Interviewer: The target is a bacterial DUF3892 domain-containing protein: MPQQIFCINRIDHTSPHYRITHVGWPGKKIPAAQAIRNIEQKLESYFVKPPGASHFVDVIVKYREGRPYLTTEADGDKQDNLLSLPECP

The starting nanobody, numbered sequentially, is: QVQLQESGGGLVQAGGSLRLSCAASGYTSSIQYMGWYRQAPGKEREFVAAILREGIIYYADSVKGRFTISRDNAKNTVYLQMNSLKPEDTAVYYCAAVGYYEPWRYYWGQGTQVTVSS

Co-folded model of the target and the binder:
């Protein structure tokens, strides 16, 4: 069953890029690397609900310089719905 | 923009029950879920239970079968019925709400003490 993500943790870099380190939902958070493995091995799927929307957006894995990362952008949209989520407690 | 007020804490003997309440006020239309966390002295705050706007409920494994979360939408209030209490349940219980107020935010109550004596 798909899992909604409600929160993230991340590391700010000196470059303009952020790296998501964890994703979470009430009572649990997992490392981003585990979420990536779960998606790629088809063990779990994840989604976010944009603010005020009646629809969900899938979390997908993309690669940048051979390294995987989590995103909700299928195309060149400038804002990622994952990055707008609050910090996991 | 959102204020949370807990009540119902106190001292109870092991095996007893308490019912916590958390009333939300202010700009509550953006709340996506409400729930409970707890913090024992010297420990990190830990999740207890949550109820989503859609009615989906989450429990920590340590409280499943003993605690029940419920909601009264007319009063913007969530309740935590705590049965079969153990000394390990002793903590300050915090109400939490998550909502979008540009950006997404966690809101926290001030906490209510629950003490379970053996």
């Amino acid at each position: 069953m798909p899992q909604q993500i409600f929160c993230i943790n991340r590391i700010d870099h000196t470059s303009p890029h952020y790296r998501i380190t964890h994703v979470g939902w009430p009572g649990k958070k997992i490392p981003a690397a585990q979420a990536i493995r779960n998606i790629e091995q088809k063990l779990e799927s994840y989604f976010v609900k944009p603010p005020g929307a009646s629809h969900f957006v899938d979390v997908i894995v993309k690669y940048r310089e051979g390294r995987p990362y989590l995103t909700t952008e299928a195309d060149g949209d400038k804002q990622d719905n994952l990055l707008s989520l609050p910090e996991c407690p | 923009q959102v204020q949370l007020q807990e009540s119902g804490g106190g001292l109870v003997q092991a095996g007893g029950s308490l019912r916590l309440s958390c009333a939300a006020s202010g700009y509550t239309s953006s709340i996506q879920y409400m729930g409970w966390y707890r913090q024992a002295p010297g420990k990190e705050r830990e999740f207890v239970a949550a109820i989503l706007r859609e009615g989906i409920i989450y429990y920590a494994d340590s409280v499943k079968g003993r605690f029940t979360i419920s909601r009264d939408n007319a009063k913007n209030t969530v309740y935590l019925q705590m049965n079969s209490l153990k000394p390990e349940d002793t903590a300050v219980y915090y109400c939490a709400a998550v909502g979008y107020y540009e950006p997404w935010r966690y809101y926290w109550g001030q906490g209510t003490q629950v003490t379970v004596s053996s």

None of these binders has been made or tested; structures and binding effects alike are predictions.

The first trial is L52->I/W104->F/Y106->W. In CDR2, L52 rests on the target's F6; in CDR3, W104 covers its P51, L85 and P86, and Y106 its P86 and P89. Is this variant going to bind worse?

Designer: Yes, worse by prediction, with no reliable pose. Resizing both aromatics may spoil their fit against the prolines, though the edits can't be separated.

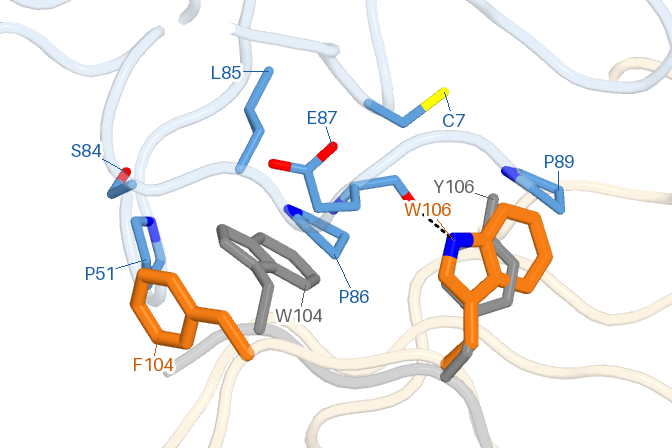
W104->F and Y106->W near the target's P51, P86 and P89, with old side chains gray, new ones orange and target residues blue. Throughout, dashed lines are the polar contacts of just the one model drawn; the text follows the consensus of the predictions, so the two can differ.

Interviewer: How should L52->Q alone, at that contact with the target's F6, rank against the running best?

Designer: Above it in predicted binding, so Q52 is kept. Glutamine still lies against F6, and Y106 gains the target's C7. However, the binder's E54 loses its salt bridge to the target's K49, and its R53 comes near that like charge. A polar tip may suit position 52, but the contacts don't explain the gain.

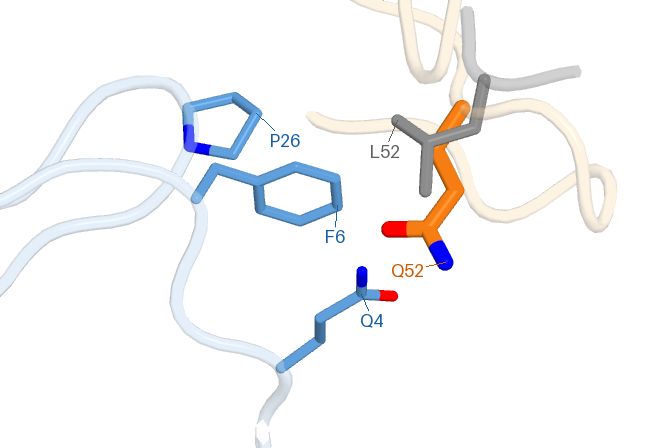
L52->Q with the target's Q4, F6 and P26.

Interviewer: In CDR3, R105 grazes the target's P86, while Y106 meets C7, P86 and P89. Would R105->S/Y106->H outcompete the running best?

Designer: No, it would be expected to lose. S105 also just grazes P86. H106 keeps both prolines and hydrogen-bonds to the target's E87 backbone, but loses C7. The smaller ring may give up more than that bond repays.

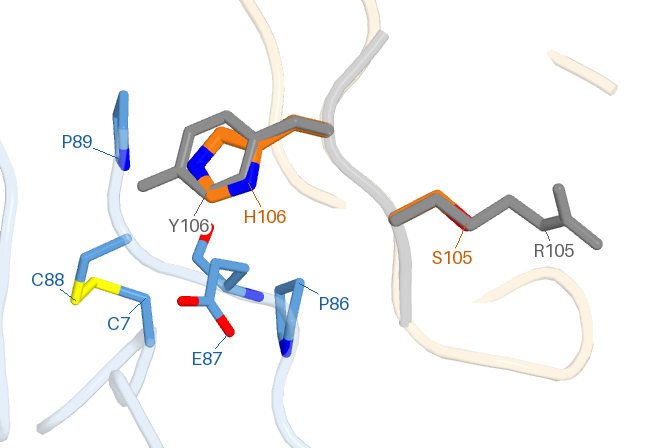
Y106->H and R105->S with the target's C7, P86, E87 and P89.

Interviewer: Y58 in CDR2 hydrogen-bonds to the target's Q3 and lies against W25 and P26. Y100 in CDR3 touches its P51, and R105 skims P86. What's the verdict on Y58->H/Y100->F/R105->S?

Designer: Unfavorable: weaker predicted binding. F100 and S105 preserve the old contacts, while H58 retains only P26. That is the visible loss, but it needn't be the cause.

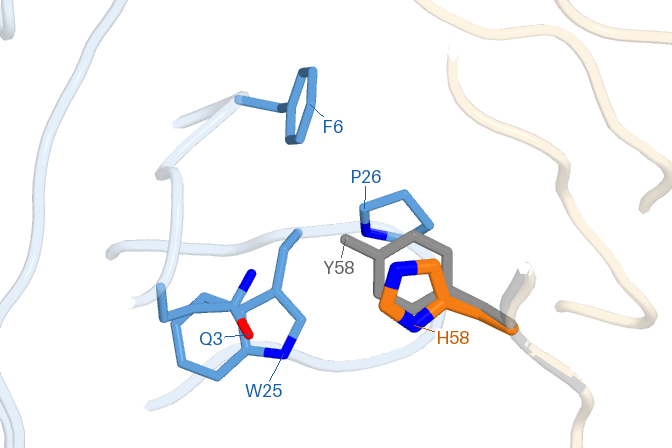
Y58->H with the target's Q3, W25 and P26.

Interviewer: R53 in CDR2 sits near the target's K49, Y100 on P51, and W104 across P51, S84, L85 and P86. I wonder whether R53->Y/Y100->P/W104->E makes a weaker binder.

Designer: Yes, far weaker in the prediction, without a dependable pose. Glutamate puts charge on a largely nonpolar patch, and proline constrains the loop; either could be responsible.

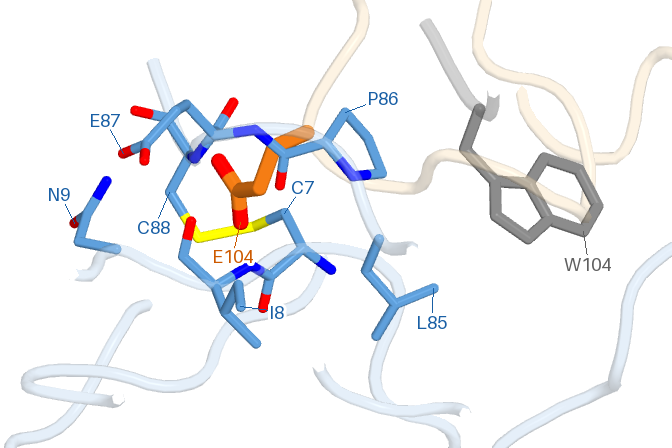
W104->E laid onto the earlier pose, near the target's L85, P86 and E87.

Interviewer: Y33 in CDR1 contacts the target's F6 and P26. Judge Y33->H: does binding drop?

Designer: Yes, predicted binding drops sharply, and the pose becomes uncertain. With these neighbors, histidine may be too small and polar to cover that hydrophobic surface.

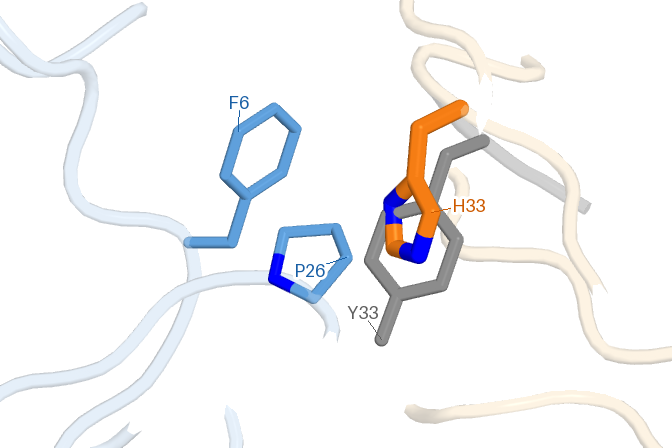
Y33->H with the target's F6 and P26.

Interviewer: Now Y33->H/V98->L. Y33 again starts on the target's F6 and P26, and V98 in CDR3 hardly reaches F6 and P86. Is this going to bind worse?

Designer: No, better by prediction, and both edits carry forward. H33 holds F6 and P26, and L98 now packs against F6 and P86, though W104 loses the target's S84 and Y106 its C7. Only L98 distinguishes this from the previous variant, so its longer side chain plausibly supplies packing that histidine lacks. Leucine's effect without H33 is unknown.

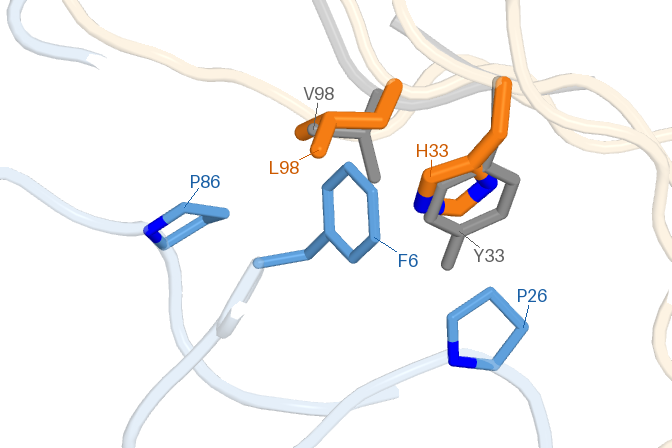
Y33->H and V98->L with the target's F6, P26 and P86.

Interviewer: Y58 meets the target's Q3, W25 and P26, L98 its F6 and P86, and Y106 its P86 and P89. How should Y58->S/L98->R/Y106->G rank?

Designer: Far below the running best in computed binding, with no trustworthy pose. Two rings vanish and a charge enters a nonpolar contact, all plausible costs.

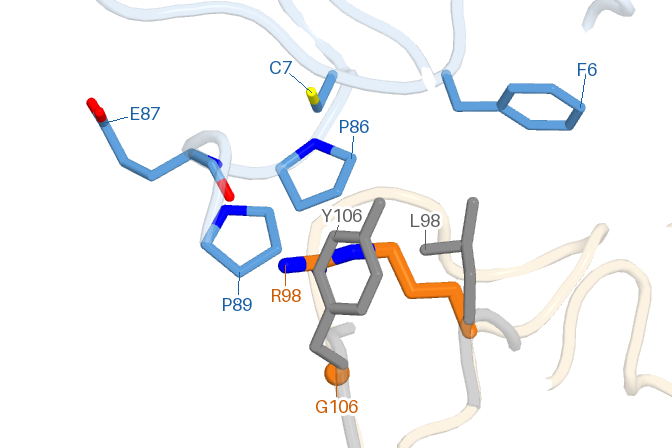
L98->R and Y106->G laid onto the earlier pose, near the target's F6, P86 and P89.

Interviewer: H33 and L98 share the target's F6, with H33 also on P26 and L98 on P86. Would H33->Y/L98->R outcompete the running best?

Designer: No, it is predicted to lose heavily, and its placement is unclear. Tyrosine served at 33 earlier, so suspicion falls on arginine, whose charge would be awkward to bury between F6 and P86.

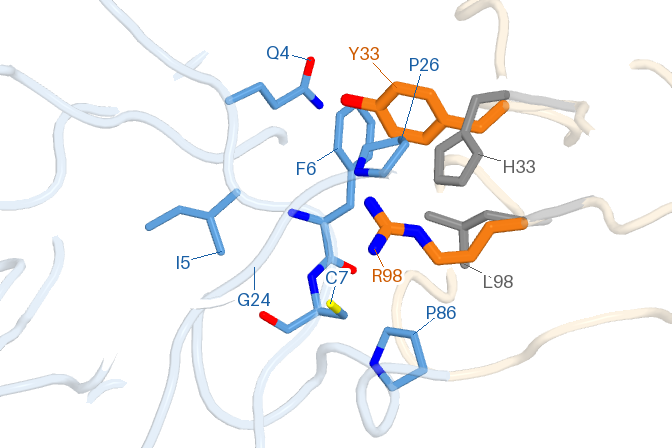
L98->R and H33->Y laid onto the earlier pose, near the target's F6, P26 and P86.

Interviewer: What's the verdict on Y58->N/W104->F/Y106->L? Y58 touches the target's Q3, W25 and P26, W104 its L85 and P86, and Y106 its P86 and P89.

Designer: Unfavorable: much weaker predicted binding, and no convincing pose. All three side chains shrink, probably leaving too little surface against the prolines.

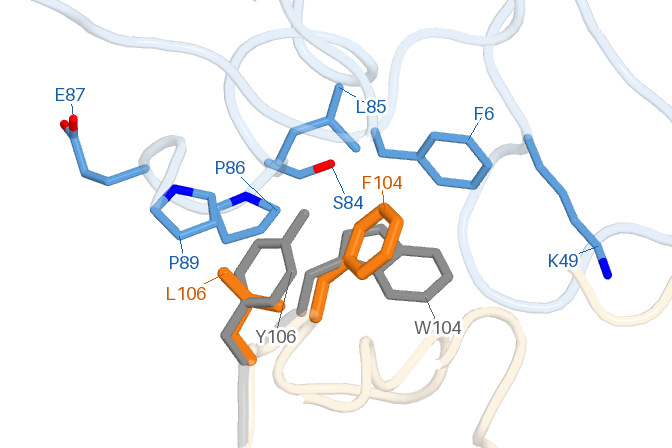
W104->F and Y106->L laid onto the earlier pose, near the target's L85, P86 and P89.

Interviewer: A50 in CDR2 and Y58 both touch the target's P26, with Y58 also reaching Q3 and W25. Might A50->P/Y58->W make a weaker binder?

Designer: Yes, much weaker as modelled, with no settled pose. Proline could distort the binder's strand, or tryptophan could crowd P26.

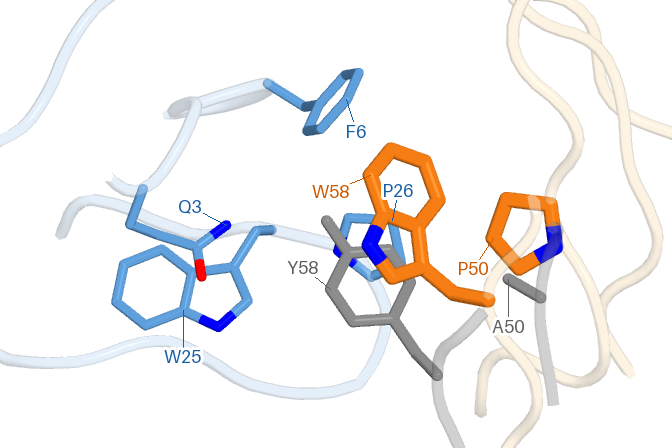
Y58->W and A50->P with the target's Q3, W25 and P26.

Interviewer: Q52 lies on the target's F6, Y100 on P51, and Y106 on P86 and P89. Judge Q52->M/Y100->R/Y106->E: does binding drop?

Designer: Yes, steeply in the prediction, leaving no reliable pose. Two proline-facing rings become charged side chains, and E106 might also be repelled by the target's E87.

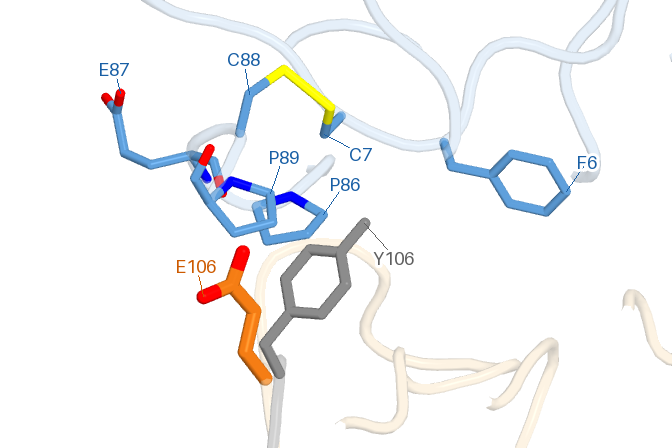
Y106->E laid onto the earlier pose, near the target's P86, E87 and P89.

Interviewer: Q32 in CDR1 and Q52 both lean on the target's F6. Is Q32->H/Q52->Y going to bind worse?

Designer: Yes, far worse by prediction, and the pose is in doubt. Two rigid rings may fit around F6 less easily than flexible glutamines.

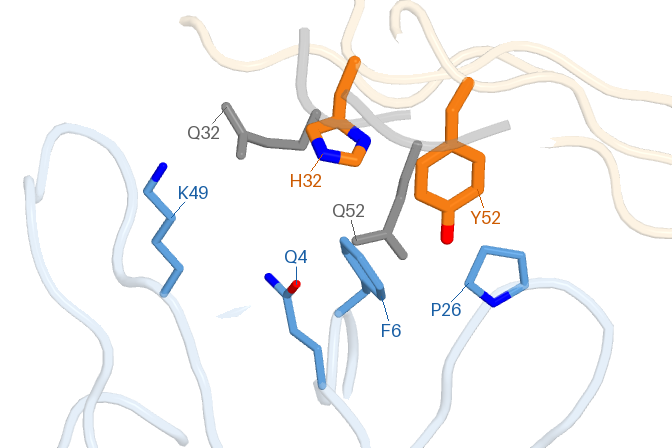
Q52->Y and Q32->H with the target's Q4, F6 and P26.

Interviewer: L98 spans the target's F6 and P86, and Y106 its P86 and P89. Where should L98->P/Y106->P rank?

Designer: Far below the running best in predicted binding, with no credible pose. Prolines shorten both side chains and remove backbone hydrogen-bond donors, which could deform CDR3.

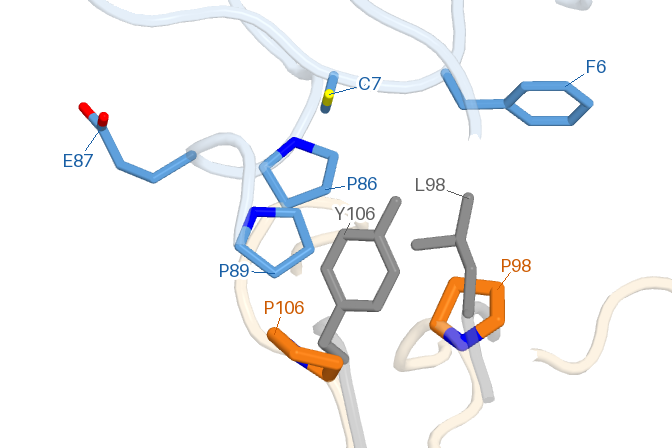
Y106->P and L98->P laid onto the earlier pose, near the target's F6, P86 and P89.

Interviewer: Would Y58->G/Y100->D outcompete the running best? Y58 contacts the target's Q3, W25 and P26, and Y100 its P51.

Designer: No, it is expected to lose badly. D100 forms a salt bridge with the target's K49, and W104 hydrogen-bonds to that lysine's backbone, but G58 makes no lasting contact and position 100 leaves P51. The polar gains apparently can't replace two rings.

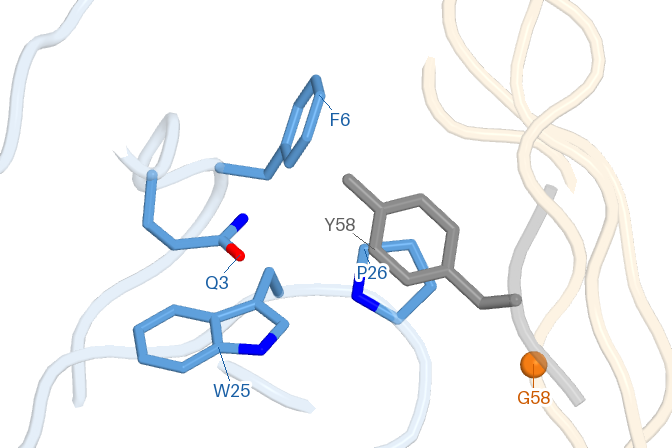
Y58->G with the target's Q3, W25 and P26.

Interviewer: What's the verdict on Y100->M alone, replacing the ring on the target's P51?

Designer: Unfavorable: weaker predicted binding. M100 loses P51 and only brushes the target's F6 and K49, although Q52 gains a hydrogen bond to its Q4 and W104 reaches its P50. This single edit suggests that tyrosine's flat face suits P51 better than a flexible chain does.

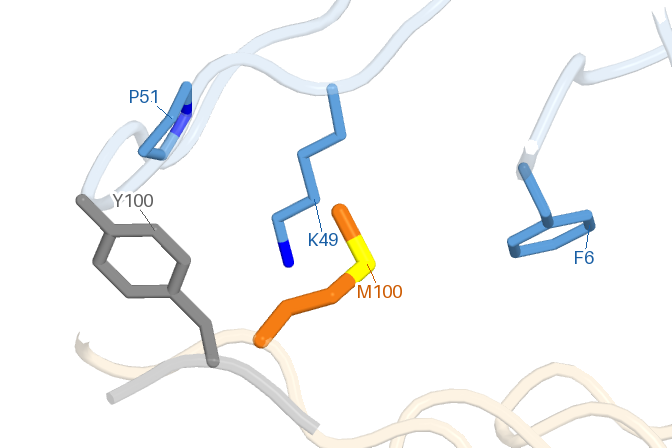
Y100->M with the target's F6, K49 and P51.

Interviewer: Q52 rests on the target's F6, E54 in CDR2 grazes Q4 and F56, and Y100 sits on P51. I wonder whether Q52->D/E54->Y/Y100->R makes a weaker binder.

Designer: Yes, far weaker by prediction. Y54 hydrogen-bonds to the target's K49 and packs against K49 and F56, but D52 nearly loses F6, and R100, though still on P51, brings positive charge beside K49. The binder's framework residues Y37 and W108 also let go of the target's P89. Repulsion and lost packing probably outweigh the gains.

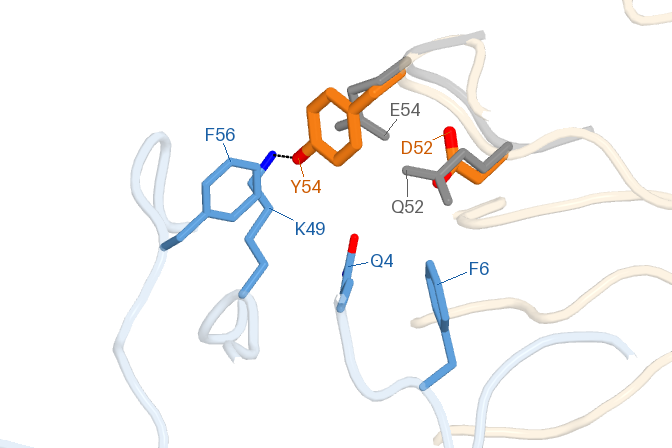
E54->Y and Q52->D with the target's F6, K49 and F56.

Interviewer: S30 in CDR1 has no stable contact, E54 skims the target's Q4 and F56, and Y58 meets Q3, W25 and P26. Judge S30->D/E54->D/Y58->H: does binding drop?

Designer: No, predicted binding climbs, and all three carry forward. D30 forms a salt bridge with the target's K49, and Q32 packs against that lysine. D54 has no lasting contact, and H58 keeps only P26. The new charge pair is a plausible reason, though it isn't isolated. H58 also appeared in a losing combination, so it may simply be tolerated.

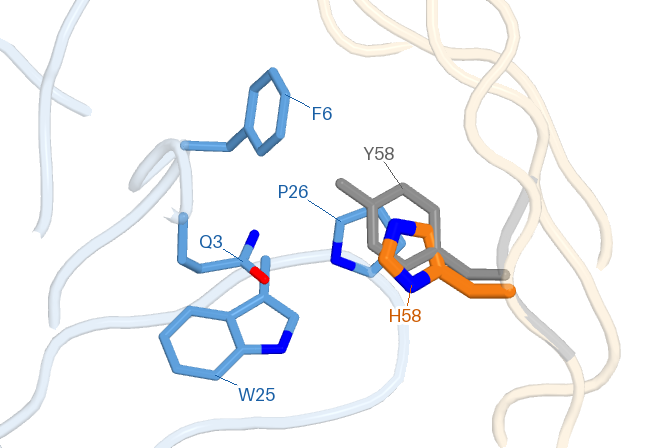
Y58->H with the target's Q3, W25 and P26.

Interviewer: R53 in CDR2, and G99 and P103 in CDR3, make no persistent contact with the target. Is R53->W/G99->A/P103->G going to bind worse?

Designer: No, better by prediction, and these edits stay. W53 hydrogen-bonds to the target's Q4 and packs against K49 and F56. D30 gains a hydrogen bond to the target's G52 backbone, while Q32 trades its K49 contact for a hydrogen bond to Q4. Tryptophan's broad ring and NH group seem suited to this mixed surface. A99 and G103 remain out of contact, but could contribute by reshaping the loop.

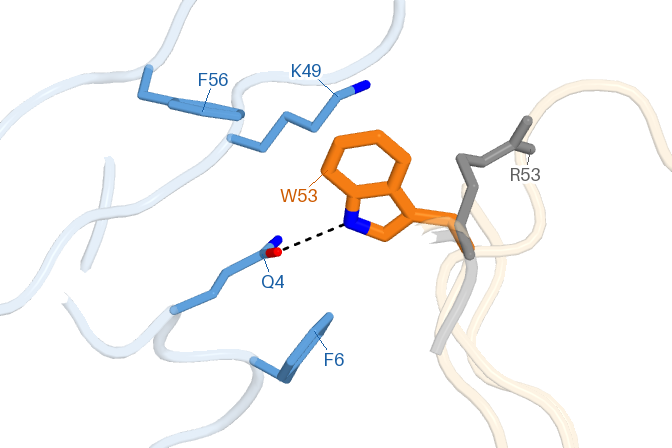
R53->W with the target's Q4, K49 and F56.

Interviewer: Which design is best overall?

Designer: That last one, which has a confidently modelled interface and is predicted to bind far better than the start: QVQLQESGGGLVQAGGSLRLSCAASGYTSDIQHMGWYRQAPGKEREFVAAIQWDGIIHYADSVKGRFTISRDNAKNTVYLQMNSLKPEDTAVYYCAALAYYEGWRYYWGQGTQVTVSS

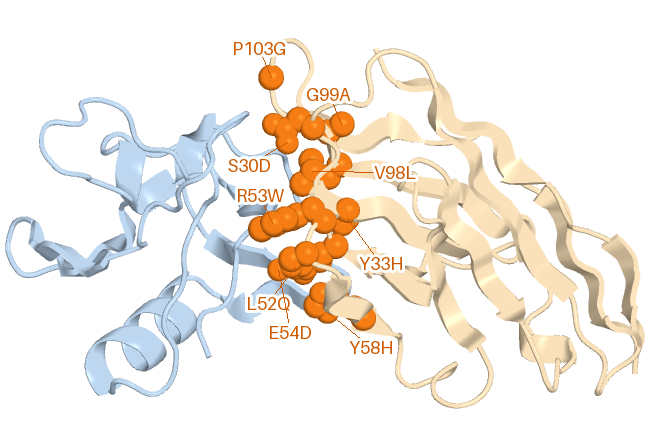
The final complex, with the target pale blue, the binder pale orange and side chains that differ from the start as orange spheres.

Interviewer: What does this target want from a binder?

Designer: The predictions favor close, mostly nonpolar packing on its F6 and its prolines. Around F6, that means the binder's H33 paired with L98, and flexible glutamines at 32 and 52. The target's P26 takes H33, F47, a small A50 and a ring at 58, tyrosine or histidine. Its P51, P86 and P89 favor the aromatics Y100, W104 and Y106, with Y37 and W108 also on P89. Near its Q4, K49, G52 and F56, the favored designs offer an acidic D30 and a large, hydrogen-bonding W53.

The predictions discourage shrinking the CDR3 aromatics, putting charge or proline at 98, 100, 104 or 106, and trading packing for an extra polar bond. Most of that evidence comes from combined edits, and position 33 shows how much an edit can depend on its neighbors.